The helical surface of the YtzH-like protein from Bacillaceae poses a mixed chemical problem. Acidic side chains lie beside leucines and an isoleucine, with glutamines, a histidine and an arginine among them, so a binder must cover nonpolar surface while accommodating groups that need water or a polar partner.

Target sequence: MPLTSKDQLHILYDLLSEQSEVCQGSISECQQIQRLVHSLLSKEDVTNKEVLDLLPDIYHYGRQGELAEDLSQHISNHTTHLQQWTNSIQASNDS

Starting minibinder, 94 residues: HLRRAYERAAAVIDQNIRDARNPSISVAALEGGARVLVREIRAFKREAKRSDPAEAKEFRRGLARKLADLMGALFDRGLPDLGLSLYLVLSMPD

The predicted pose of the binder on its target:
Amino acid sequence: MPLTSKDQLHILYDLLSEQSEVCQGSISECQQIQRLVHSLLSKEDVTNKEVLDLLPDIYHYGRQGELAEDLSQHISNHTTHLQQWTNSIQASNDS
Amino acid sequence: HLRRAYERAAAVIDQNIRDARNPSISVAALEGGARVLVREIRAFKREAKRSDPAEAKEFRRGLARKLADLMGALFDRGLPDLGLSLYLVLSMPD
């Protein structure tokens, strides 16, 4: 059964929120963030423009995290962005 | 009780990861292992609701990390929706 973009955004929200809360993560999580963003950009049913405009930034965040020598530092450097991104995603999905 | 529910779910995730990475394991068998995993995730969530919230959150974080690994393995096997669905079982409210 195919997942909706709303379901995929919820998964993305959860992945980003977990990293933000503990400033820890894994390379695998960063890879899944990138894969989810790619999938969401491929779907034409994400209609919230604010969220659509954030997706490339979230992809870049995941890519840089995958390549980072110190992933925890990378996450710590993005806590404000993570909060803004997750708030926007949650607002879009809960409305 | 919560730790045991975590350990059961974690062991099933680990087995699903090993199976996903084994090309001799069929898609049908992977789907069967996923159904077992859904039951263990739901059992964990039931126990977590009856437990100290801070402790439950720590165990939940551990399962979420393992499920992200499984998601990657299933994606590599050409089953991205299965991997996403398993993560969603944990992450959605009941």

The binder approaches through helices 3 and 4. Helix 3 presents basic residues to target D14, E18, E21 and E29 and continues past Q32 and R35, while helix 4 covers the region around target I11. All structures and effects described here come from computational prediction rather than measurement.

## Positions 65 and 72

Prediction places R65→H/G72→L far below the current lead, which is the starting design. Binder R65 originally forms a salt bridge with target E29, and G72 grazes target Q32 and R35. The variant has no reliable bound arrangement. Lost charge or added bulk could be responsible, and neither edit is kept.

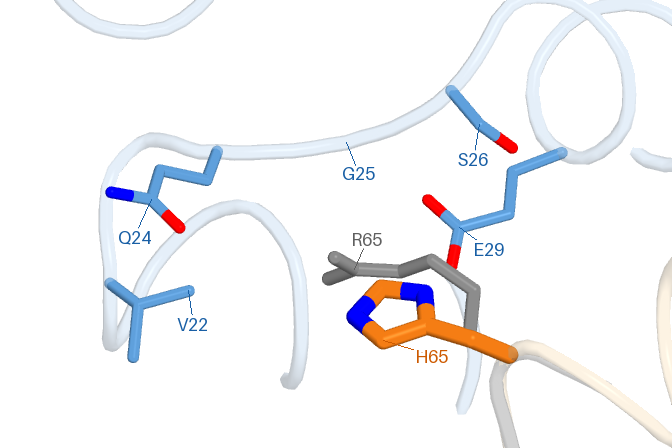
R65→H laid onto the earlier pose, with the old side chain gray, the new one orange, and target V22, Q24, G25, S26 and E29 blue. Throughout, dashed lines are the polar contacts of just the one model drawn; the text follows the consensus of the predictions, so the two can differ.

## Position 61

The predicted affinity with R61→V trails that of the current lead. Arginine pairs with target E18 and E21 and rests against V22, whereas valine scarcely reaches E18. Losing both salt bridges probably outweighs a new contact between binder F75 and target Q32.

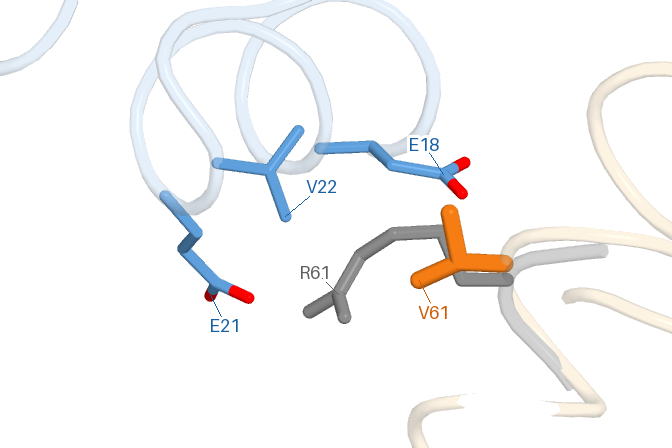
R61→V beside target E18, E21 and V22.

## Position 75

With F75→Y in place, the binder is predicted to outbind the current lead, and the edit is kept. Both rings lie against target R35. Binder D76 loses its salt bridge to R35, and binder L84 its contact with target Q8. Tyrosine may suit these polar surroundings, but the contacts do not explain the gain.

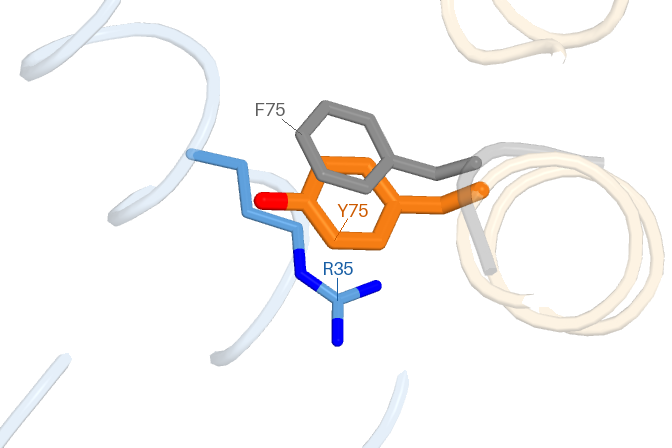
F75→Y beside target R35.

## Position 63

Relative to the current lead, L63→V weakens the modelled association. Neither side chain makes a lasting contact with the target. The effect may be indirect, since the shorter, β-branched valine could support helix 3 less well.

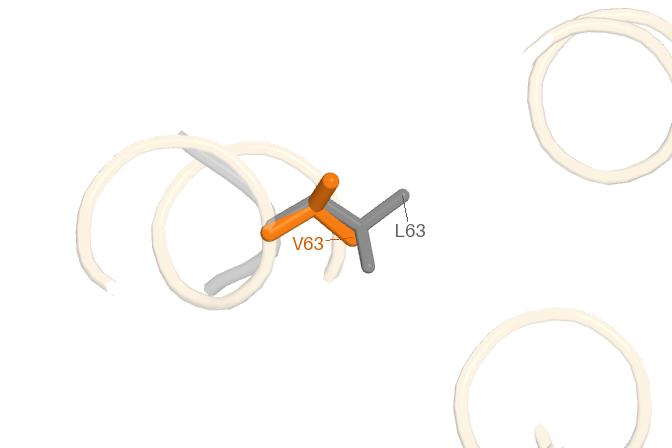
L63→V, with no target residue close enough to draw.

## Position 91

With S91→I, the binder is expected to bind more tightly, and this design becomes the current lead. Serine makes a backbone hydrogen bond with target H10 and touches D14. Isoleucine covers H10, I11 and D14, although binder L88 loses contact with H10. Extending the nonpolar face of helix 4 over I11 plausibly accounts for the gain.

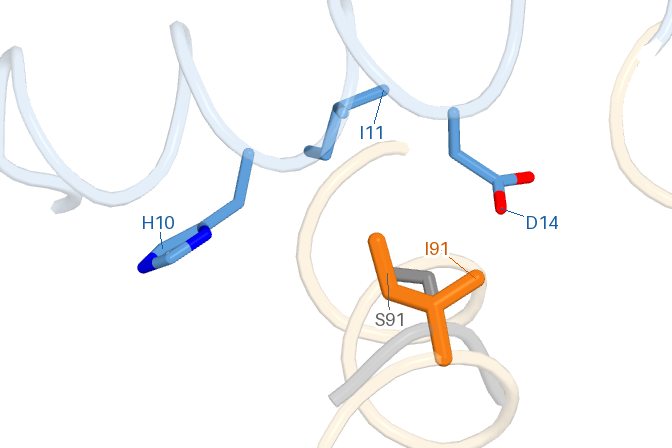
S91→I beside target H10, I11 and D14.

## Position 69

The D69→V design is predicted to bind about as tightly as the current lead and is set aside. A hydrogen bond from helix 3 to target S28 gives way to a glancing contact, suggesting that this bond contributes little overall.

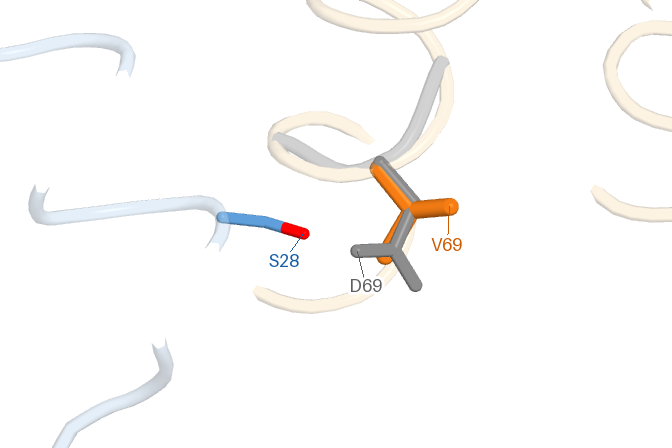
D69→V beside target S28.

## Positions 72 and 91

Modelling puts G72→Q/I91→N far below the current lead. Binder Q72 gains a hydrogen bond to target R35. Binder N91 returns to the serine pattern, with a backbone hydrogen bond to target H10 and contact with D14 but none with I11. Lost nonpolar coverage is a plausible cause, though the glutamine may also contribute.

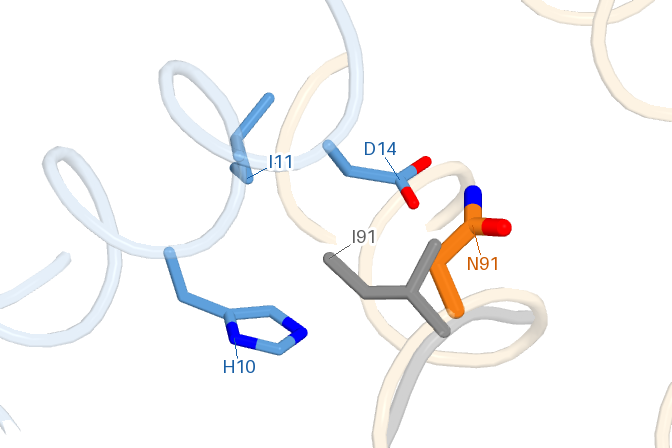
I91→N beside target H10, I11 and D14.

## Position 84

The computed affinity with L84→F roughly equals that of the current lead, so leucine stays. Both side chains reach from helix 4 to target L3, I11 and L36, and binder D76 regains its salt bridge with target R35. The larger ring finds no additional partner, which may be why it adds nothing.

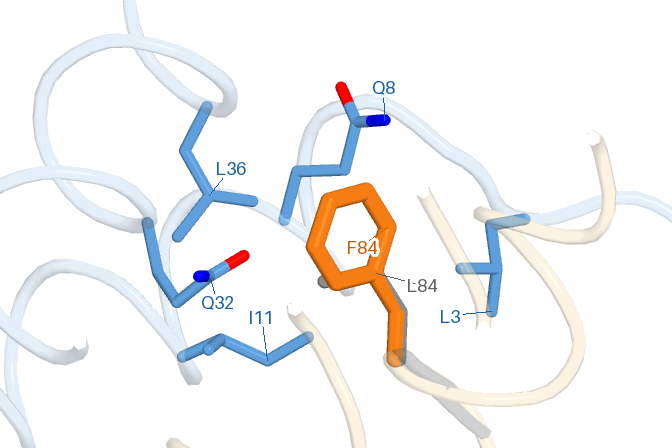
L84→F among target L3, Q8, I11, Q32 and L36.

## Positions 72 and 75

With G72→L/Y75→Q in place, the binder is predicted to underperform the current lead. Binder L72 meets target S28, Q31 and R35. Binder Q75 keeps contact with R35 and adds a hydrogen bond, and the binder's D76 salt bridge returns. These additions may fail to offset crowding at 72 or the loss of the ring at 75; the two effects cannot be separated.

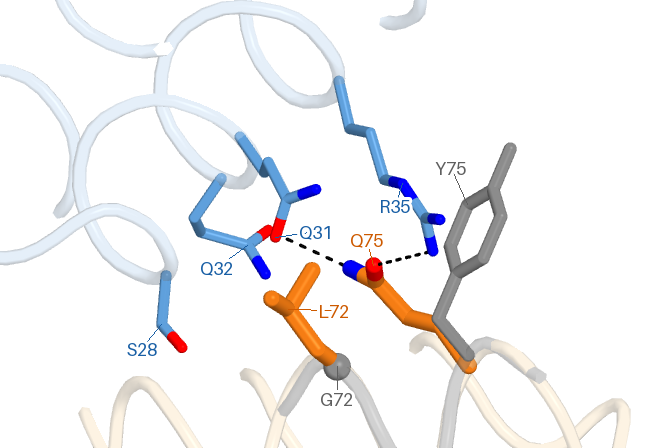
G72→L/Y75→Q beside target S28, Q31, Q32 and R35.

## Position 72

Relative to the current lead, G72→T leaves the modelled association essentially unchanged, and glycine is retained. Where glycine only brushes the target, threonine hydrogen-bonds to its Q31 and Q32, and binder D76 again pairs with target R35. Such polar contacts may merely replace those otherwise made with water.

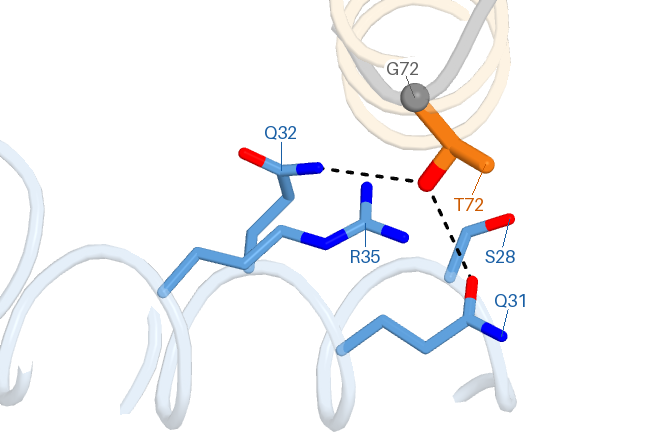
G72→T beside target S28, Q31, Q32 and R35.

## Position 92

With M92→K, the binder is expected to bind about as tightly, and the edit is not kept. This loop residue exchanges contact with target H10 for a salt bridge to D7. So near the binder's end, either interaction may be too mobile to matter much.

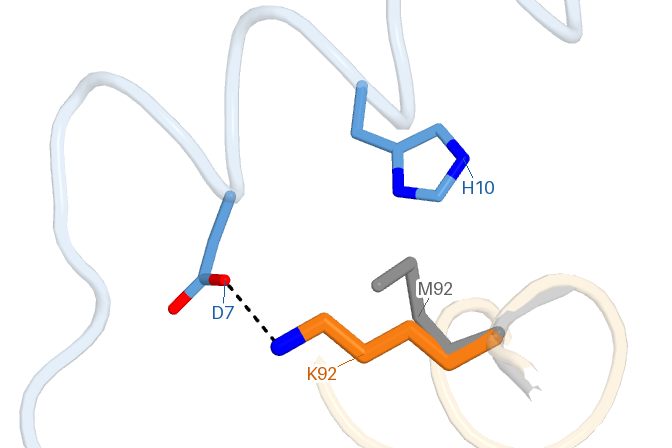
M92→K beside target D7 and H10.

## Position 91 revisited

The I91→M design is predicted to bind less tightly than the current lead. Methionine touches the same target residues, H10, I11 and D14, and the binder's D76 salt bridge returns, so the contacts alone do not explain the decline. Compact, branched isoleucine may fit better than a flexible chain.

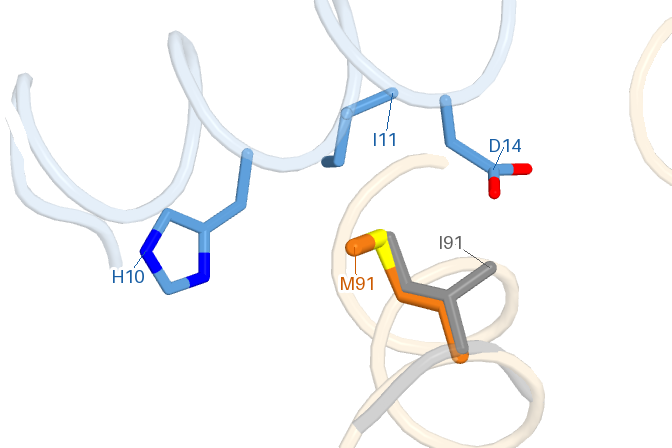
I91→M beside target H10, I11 and D14.

## Positions 68 and 84

Prediction places A68→V/L84→E above the current lead, and both edits are carried forward. On helix 3, valine lies against target S28 as well as E29. On helix 4, glutamate gives up target L3 but hydrogen-bonds to Q8 and still touches I11 and L36, presumably through its methylene groups. Either edit could supply the gain, which comes despite the loss of salt bridges from binder R60 to target E18 and from binder R65 to target E29.

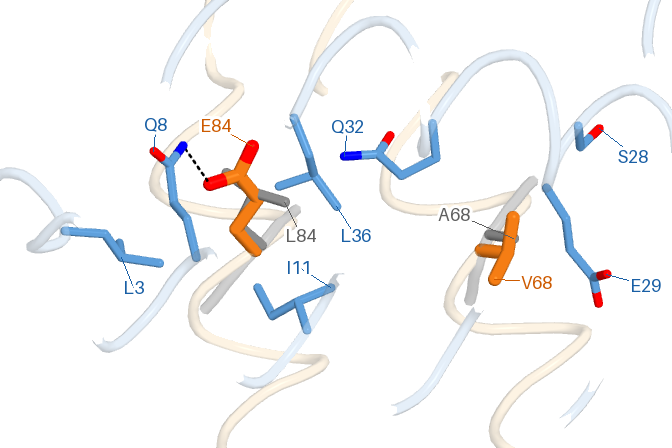
A68→V/L84→E with target L3, Q8, I11, S28, E29, Q32 and L36.

## Position 60

The predicted affinity with R60→W is comparable to that of the current lead, which stands. Tryptophan leans on target D14 where arginine forms a salt bridge. Binder K57 switches from target E21 to E18, and binder Y87 loses contact with target L15. Positive charge at 60 appears dispensable.

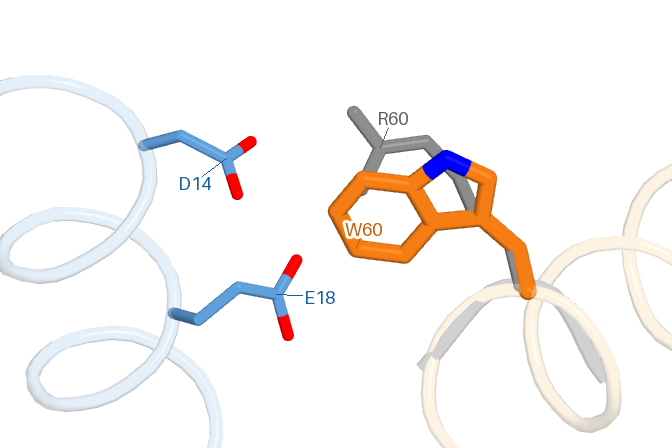
R60→W beside target D14 and E18.

## Position 60 revisited

With R60→A in place, the modelled binder appears to match the current lead, and arginine stays. Alanine loses the bridge to target D14 and makes no persistent contact, while binder K57 gains a bridge to target E18. Bulk therefore seems unnecessary too, perhaps because K57 compensates in both designs.

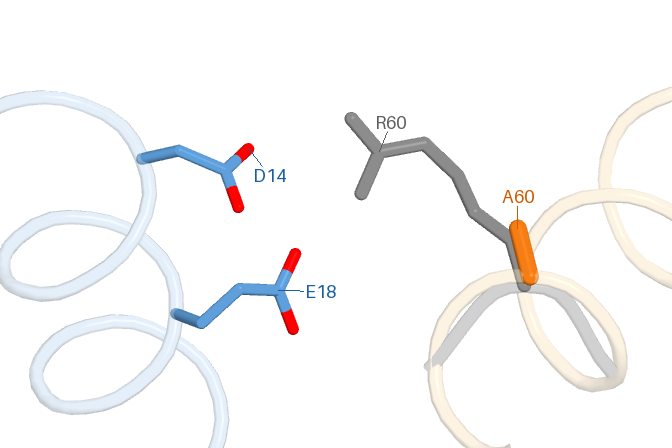
R60→A near target D14 and E18.

## Position 57

Relative to the current lead, K57→N makes no clear difference to the predicted association and is not adopted. The salt bridge from helix 3 to target E21 disappears, and asparagine finds no stable partner, while binder D81 picks up target M1. Binder R61 also pairs with E21, which may make the lysine redundant.

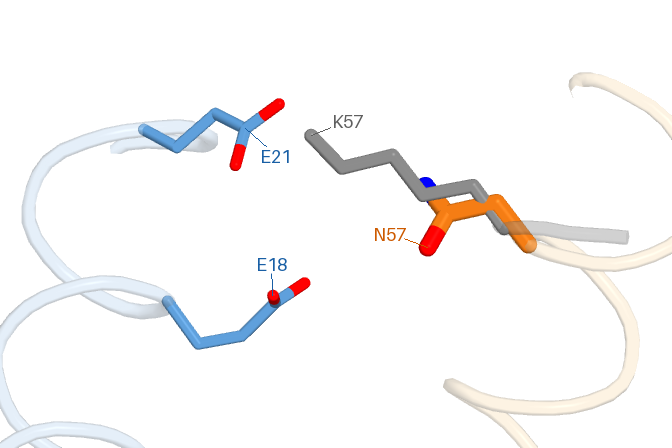
K57→N near target E18 and E21.

## Position 71

With M71→R, the binder is expected to bind far less tightly. Both side chains contact target Q32, but binder D69, D81 and E84 lose their interactions with target S28, L3 and L36, respectively. Losses on both helices suggest that a long, charged side chain here unsettles the wider fit.

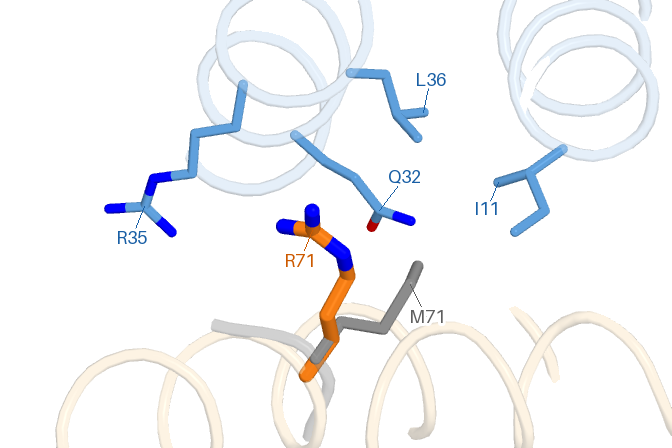
M71→R among target I11, Q32, R35 and L36.

## What the predictions favor

The best design overall carries A68→V/F75→Y/L84→E/S91→I. It is predicted to bind far more tightly than the starting design, with a confidently modelled interface.

Final sequence: HLRRAYERAAAVIDQNIRDARNPSISVAALEGGARVLVREIRAFKREAKRSDPAEAKEFRRGLARKLVDLMGALYDRGLPDLGESLYLVLIMPD

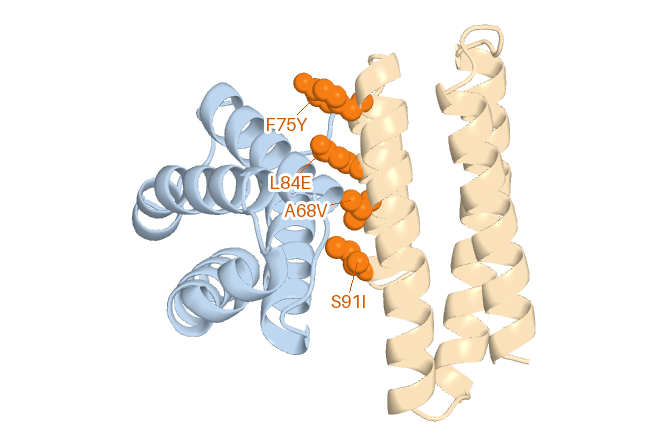
The final complex, with the target pale blue, the binder pale orange, and side chains that differ from the start as orange spheres.

On binder helix 4, the predictions favor nonpolar coverage around target I11. Isoleucine at 91 is preferred to serine or methionine, alongside Y87 and L88, whose contributions remain untested. Position 84 accepts leucine or phenylalanine, and glutamate reaching target Q8 is favored in combination with valine at 68.

On helix 3, they favor arginine at 61 facing target E18 and E21, methionine at 71 against Q32, and tyrosine at 75 against R35. Binder positions 57, 60, 69 and 92 tolerate the individual edits tried, and 72 accepts glycine or threonine. The predictions argue against arginine at 71 and valine at 61 or 63. Leucine or glutamine at 72 also warrants caution, although each appears only in paired edits. Across this site, side-chain fit seems a better guide than simply adding hydrogen bonds or salt bridges.